# A minibinder against a Bacillaceae cupin domain protein

The target is an (S)-ureidoglycine aminohydrolase cupin domain-containing protein from Bacillaceae.

Target sequence: MAFVVKKISTQEFEQLGIDTWEPWENTTHKAPWKVEETESFYVLEGEVNITVGDTTYNVTENMLVSLPKGLVCIWDIPKYLKKVYKLNFEMD

Starting minibinder sequence: SKEREKRIEEDSRQLVQEIWNLILLMEQAGSEEYDYYIKETMANIKRFVKARDDPKIVEIAKKRVLEKAEAEGSKEKLEFFEKIAAQL

The two are predicted to dock like this:
Amino acid sequence: MAFVVKKISTQEFEQLGIDTWEPWENTTHKAPWKVEETESFYVLEGEVNITVGDTTYNVTENMLVSLPKGLVCIWDIPKYLKKVYKLNFEMD
Amino acid sequence: SKEREKRIEEDSRQLVQEIWNLILLMEQAGSEEYDYYIKETMANIKRFVKARDDPKIVEIAKKRVLEKAEAEGSKEKLEFFEKIAAQL
């Protein structure tokens, strides 16, 4: 299991092929989420707060996240999030 | 147009995910916290649908969610789907 939250460079963005990933956007919304398929996503604009257990991760522009299948979290978009995502992406 | 078709496909895939997540929340209903999340998620879905303003997105998403629920063989998920679809 690899829960990943990190800011990445333009070079890493290109090397991972993130420009081919699926677009997704939403506005203010907060709900529990059980991840059904490992999801990698990259934030193009805005932010989301992801709470896993007692830890809240503030995910903002240019950050890459990987949420493993089976993770239970709280997904909280305070205002706006635009991301691109890919299911079952292997980073290494 | 190709741009409209691409946007419809992308938006319908997102709507499928949003409806499916709402179904899963409804399966966990039984607390004030989950009732709140169910209401807010339904409201968010309605806002998404209104903002896109294209009935084909809703048509495609409803069909795909129904197919997914039927493939799982879950009477409960089918019942929740029907409640959601009636509001869209």

Nothing here is measured in a laboratory: structures and outcomes alike are computed predictions.

## Polar positions across the binder's helices

The first candidate carries T41S, in the binder's second helix, where the threonine hydrogen-bonds to target H29. T41S probably makes no difference to predicted binding, and the starting design remains the running best. The serine only grazes target H29 and A31, while binder E10 gains contact with target E22. The hydrogen bond appears dispensable.

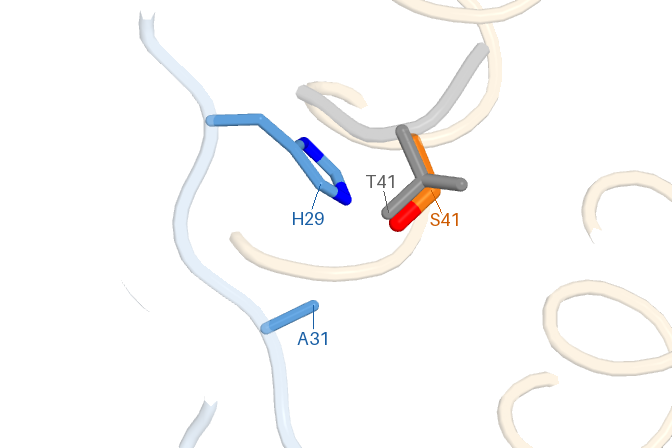
T41S beside target H29 and A31, with the old side chain in gray, the new one in orange and target residues in blue. In every panel, a dashed line is a polar contact in that particular model; the text follows the consensus of the predictions, so the two can differ.

D11H replaces a first-helix aspartate that has no lasting contact with the target. In this variant, the bond with the target is predicted to be about as strong as in the running best, and the edit is not kept. The histidine finds no partner either, which may explain the indifference, although binder R13 stops resting against target E22.

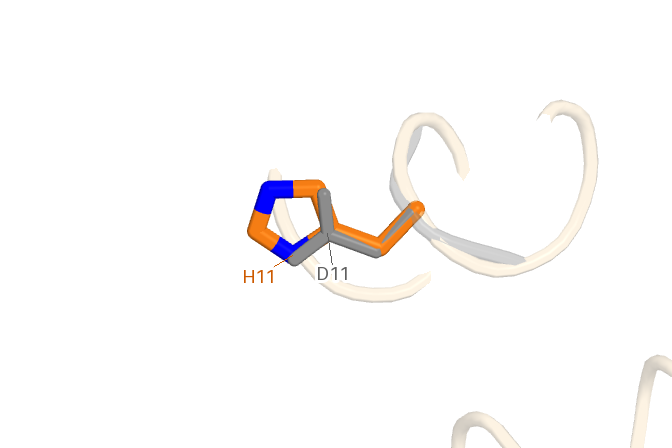
D11H, with no target residue near enough to be drawn.

R13K changes that first-helix arginine, which lies against target E22 and forms a salt bridge with it. Following R13K, the modelled complex shows essentially unchanged binding, so arginine stays. Lysine keeps the salt bridge without the packing, and binder T41 settles against target H29. Positive charge seems sufficient here.

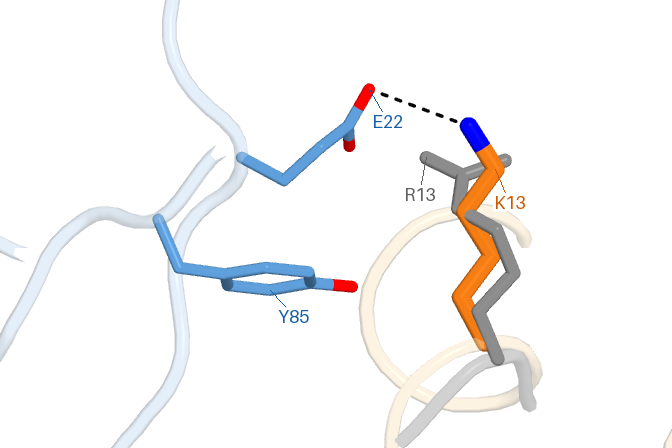
R13K with target E22 and Y85.

K68N lies in the third helix, where the lysine only brushes E36 in a target loop. The edit is expected to impair binding and is dropped. Asparagine makes no steady contact with the target. Lysine may offer a longer-range attraction to the glutamate, but so faint a contact explains little.

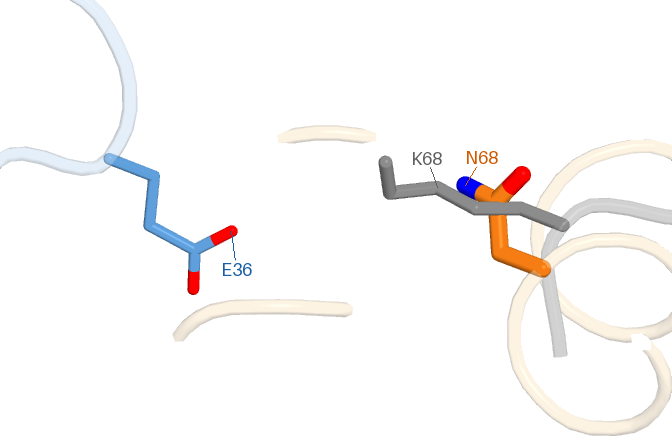
K68N with target E36.

## Opposite target residues 22 to 32

Y37Q replaces a second-helix tyrosine that lies across target K30, A31 and P32. In the Y37Q variant, the predicted bond with the target is far weaker than in the running best, which keeps its tyrosine. The binder can no longer be placed with confidence, so its new contacts are unknown. Aromatic rings stack well on proline, and a flexible, polar glutamine is probably a poor substitute.

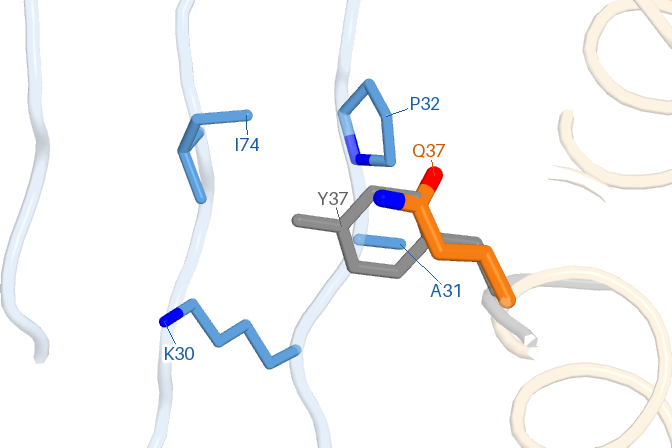
Y37Q laid onto the earlier design's pose, with target K30, A31, P32 and I74.

E10F puts phenylalanine in the first helix, where glutamate rests against target P23. Following E10F, the complex shows improved binding in the prediction, and this candidate becomes the running best. The ring covers both E22 and P23 of the target. It likely buries more of this strand's surface, and removing a negative charge near the target's glutamate may also help.

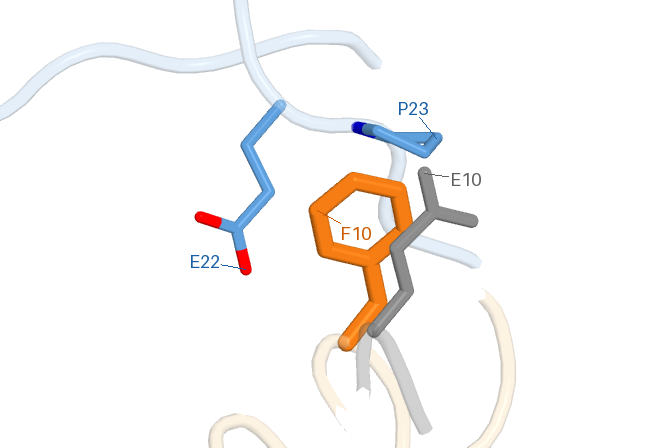
E10F with target E22 and P23.

N44S shortens a second-helix asparagine that hydrogen-bonds to target N26 and leans on target H29. N44S is predicted to improve binding, and it joins E10F in the running best. Serine keeps the contact with the histidine but loses the hydrogen bond. A smaller residue may fit more easily, though the contacts alone do not account for the gain.

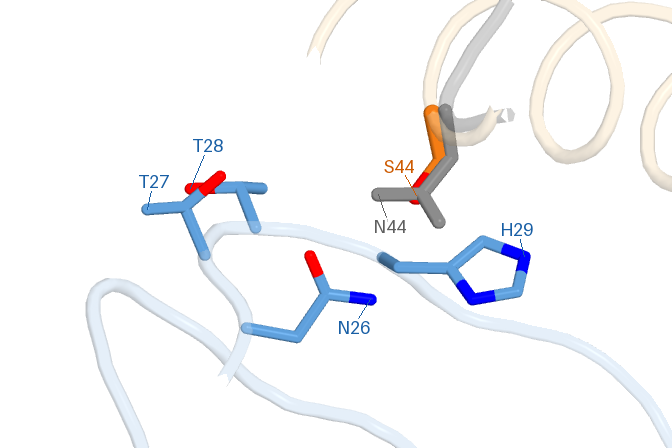
N44S with target N26, T27, T28 and H29.

## The third helix and the target's E36 loop

K68Y returns to the binder lysine at the fringe of target E36. In this variant, the computed bond with the target is far weaker than in the running best, and lysine is retained. The tyrosine has no stable partner on the target, and the binder shifts. Binder F10 leaves target P23 and meets target Y85 and L87, while binder R13 gives up target E22 for a salt bridge with target E37. Both replacements of this lysine remove a positive charge, which suggests that the charge matters indirectly.

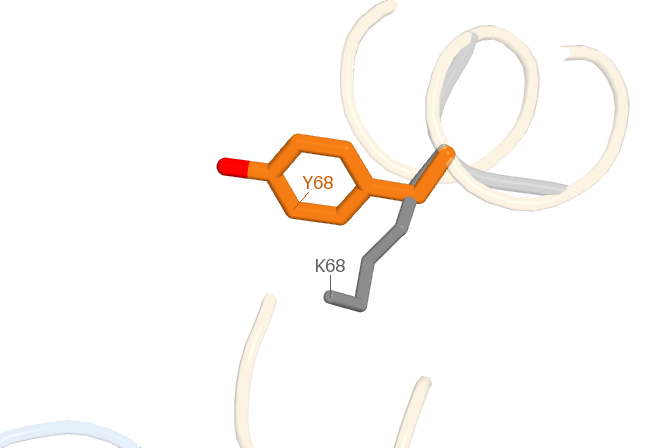
K68Y with the old binder laid onto the new pose and no target residue close enough to be drawn.

## Around the target's prolines, P23 and P32

Y37L puts an aliphatic side chain in place of the binder tyrosine spanning target K30, A31 and P32. Following Y37L, the complex shows greatly impaired predicted binding, and the edit is discarded. No reliable arrangement of the two proteins emerges. Since leucine fares badly as glutamine does, hydrophobicity alone seems insufficient, and the position probably needs a broad, flat ring.

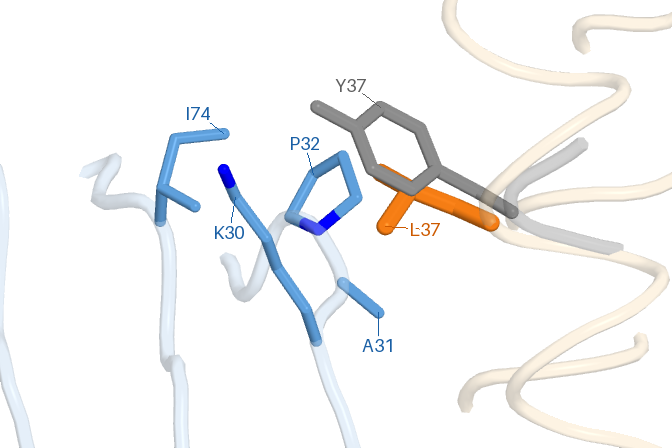
Y37L superposed on the earlier design's pose, with target K30, A31, P32 and I74.

F10V exchanges the binder ring covering target E22 and P23 for a small branched side chain. F10V is expected to impair binding, so phenylalanine stays. Valine touches the same two residues, and binder S44 gains a hydrogen bond to target N26. The likely difference is area, as valine can reach the same partners while covering less of them.

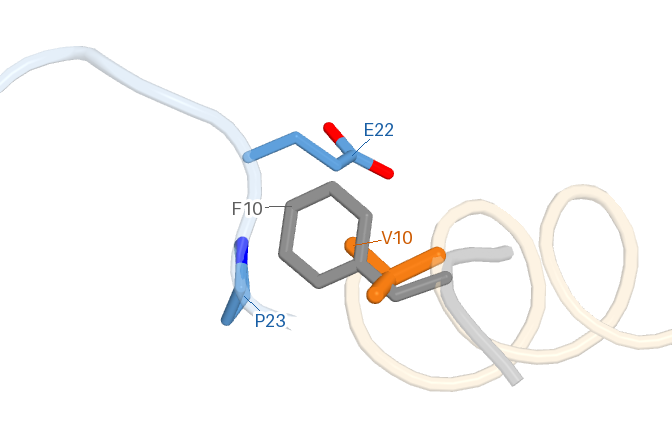
F10V with target E22 and P23.

L25R introduces a charge in the first helix, where leucine sits against target P32. In the L25R variant, the modelled bond with the target is far weaker than in the running best, and the edit is set aside. The binder's placement becomes too uncertain to read contacts from. Binder L25, Y34 and Y37 otherwise gather around this proline, and a long, charged arginine plausibly disrupts that nonpolar cluster.

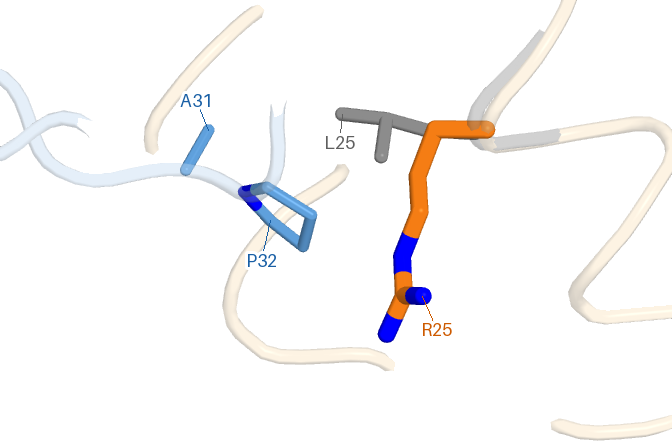
L25R laid onto the earlier design's pose, with target A31 and P32.

## Along the target strand from K30 to K34

L24W enlarges a first-helix leucine that, in the running best, only skims target E36. Following L24W, the complex shows improved computed binding, and the edit is carried forward with E10F and N44S. The new tryptophan lies against target P32, W33, K34 and V72. Nearby, binder N21 gains contact with target W33 and a hydrogen bond to the backbone of target K34, while binder W20 trades its hydrogen bond to target E36 for packing. The large indole appears to fill space that leucine leaves open and to seat the helix more closely on the strand.

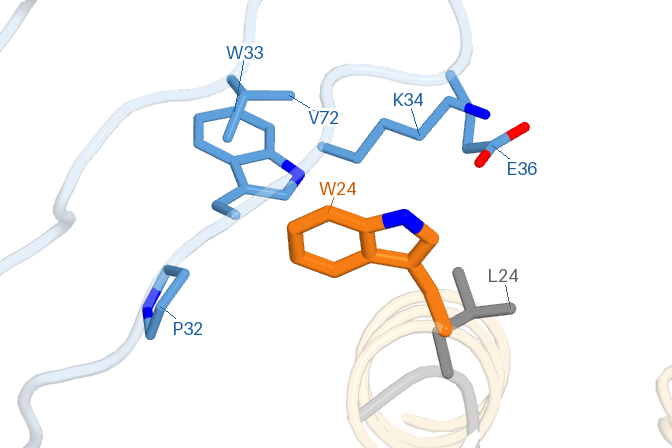
L24W with target P32, W33, K34, E36 and V72.

N21V alters that neighboring binder asparagine, which touches target W33 and hydrogen-bonds to the backbone of target P32 and K34. N21V is predicted to impair binding severely and is not kept. Valine still meets target W33, but its side chain cannot form hydrogen bonds. Binder W24 loses target V72, and binder F10 and R13 no longer pack against target E22. New contacts, from binder F10 and Q17 to the target's own W24 and from binder E18 to target N26, do not compensate. The amide's hold on the backbone likely keeps the helix in register.

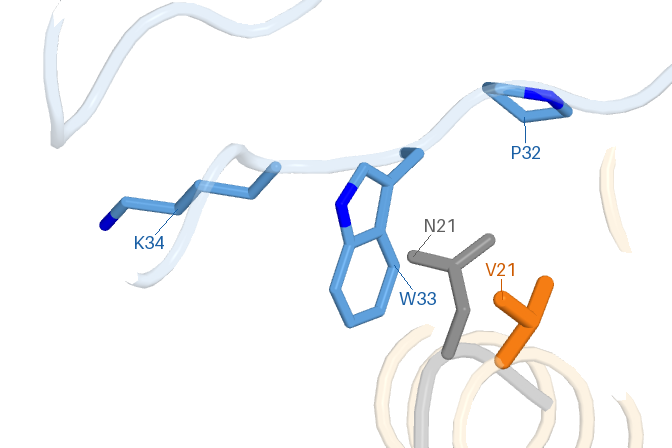
N21V with target P32, W33 and K34.

Y37F removes just the hydroxyl from the binder tyrosine over target K30, A31 and P32. In this variant, the predicted bond with the target is about as strong as in the running best, which stays as it is. Phenylalanine keeps target A31 and P32 and lets go of target K30. Set beside the glutamine and leucine candidates, this points to the aromatic ring as the essential feature.

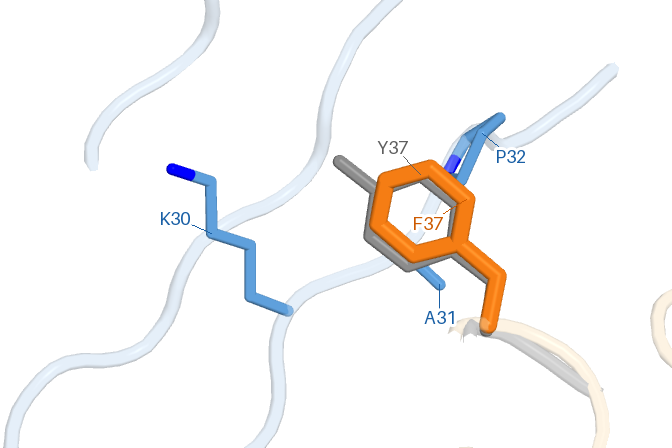
Y37F with target K30, A31 and P32.

W24D puts a short acidic residue in place of the binder tryptophan that covers target P32, W33, K34 and V72. Following W24D, the modelled complex shows impaired binding, and tryptophan is retained. Aspartate makes no persistent contact. Binder W20 also loses its packing on target E36, and binder N21 its hydrogen bond to target K34. Both contacts arrive with the tryptophan, so its bulk probably supports its neighbors as well.

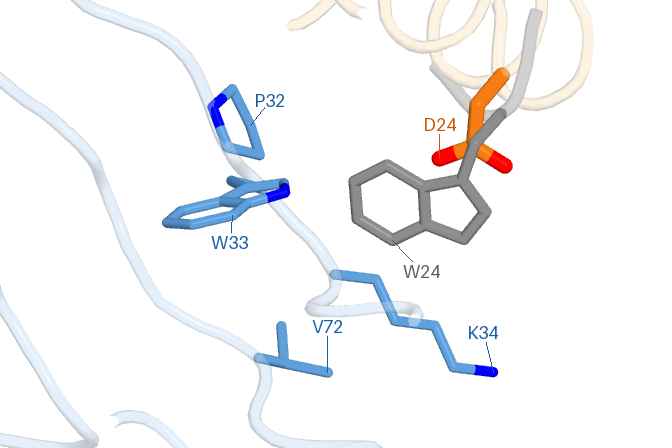
Binder W24D with target P32, W33, K34 and V72.

## The first helix against target Y85, E22 and P23

Q17Y replaces a first-helix glutamine that hydrogen-bonds to target Y85. Q17Y is expected to impair binding, and the running best keeps glutamine. Tyrosine bonds to target E39 instead, and binder R52 loses a hydrogen bond to the backbone of target E25. The longer, rigid side chain may be unable to match glutamine's geometry, and its new partner does not seem to repay the losses.

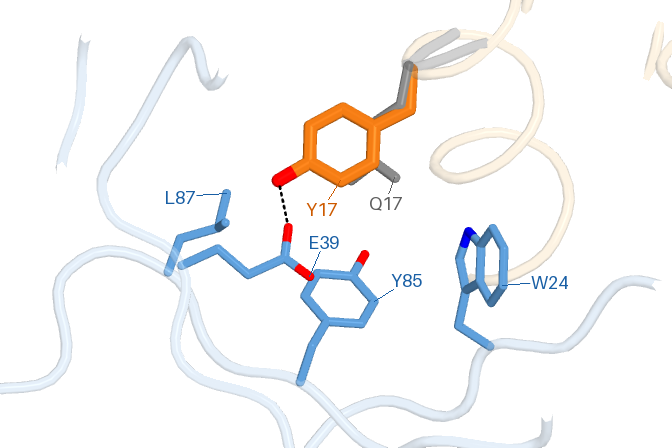
Q17Y with target W24, E39, Y85 and L87.

F10S places a small polar residue where the binder's ring lies over target E22 and P23. In the F10S variant, the computed bond with the target is far weaker than in the running best, and the edit is dropped. Serine hydrogen-bonds to target E22, but the packing is gone. Binder Q14 moves its backbone hydrogen bond from target E25 to P23 and touches target Y85, and binder S44 bonds to target N26. Meanwhile, binder Q17 loses its bond to target Y85, and binder R13 its packing on target E22. Together with the valine candidate, this suggests that a broad nonpolar surface anchors this end of the helix.

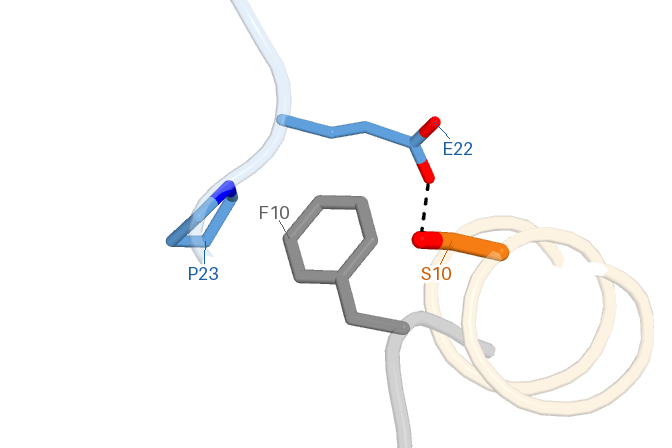
F10S with target E22 and P23.

## The interface as a whole

The best design overall is E10F+N44S+L24W. It is predicted to bind far better than the starting design, and its interface is modelled with confidence.

Final sequence: SKEREKRIEFDSRQLVQEIWNLIWLMEQAGSEEYDYYIKETMASIKRFVKARDDPKIVEIAKKRVLEKAEAEGSKEKLEFFEKIAAQL

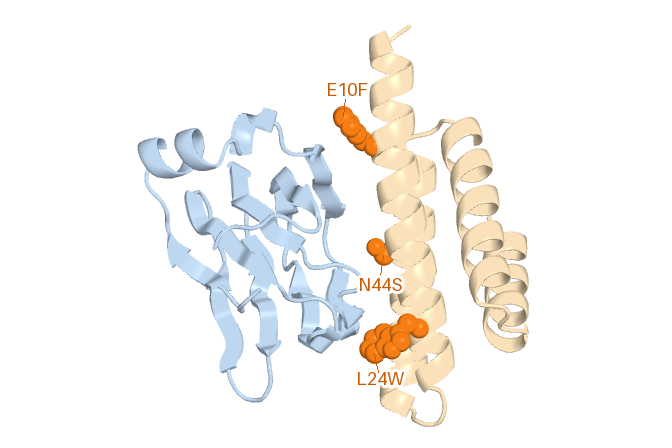
The final complex, with the target in pale blue, the binder in pale orange and the side chains that differ from the start as orange spheres.

The predictions favor a binder that covers the target's two interface prolines with large nonpolar side chains. Over target E22 and P23, phenylalanine is the best residue tried at binder position 10. Around target P32, they favor tryptophan at binder position 24, leucine at 25, and tyrosine or phenylalanine at 37.

Between these patches, the favored binder residues are amides: N21 for hydrogen bonds to the target backbone, and Q17 for one to target Y85. Serine is preferred to asparagine at binder position 44, and lysine is worth keeping at 68 despite its slight contact. The binder tolerates histidine at 11, lysine at 13 and serine at 41.

In the binder, the predictions argue against trading the rings at 10, 24 or 37 for smaller nonaromatic residues, placing arginine at 25, or replacing the amides with tyrosine at 17 or valine at 21. A new hydrogen bond is a poor guide by itself, since several candidates gain one and still lose predicted affinity.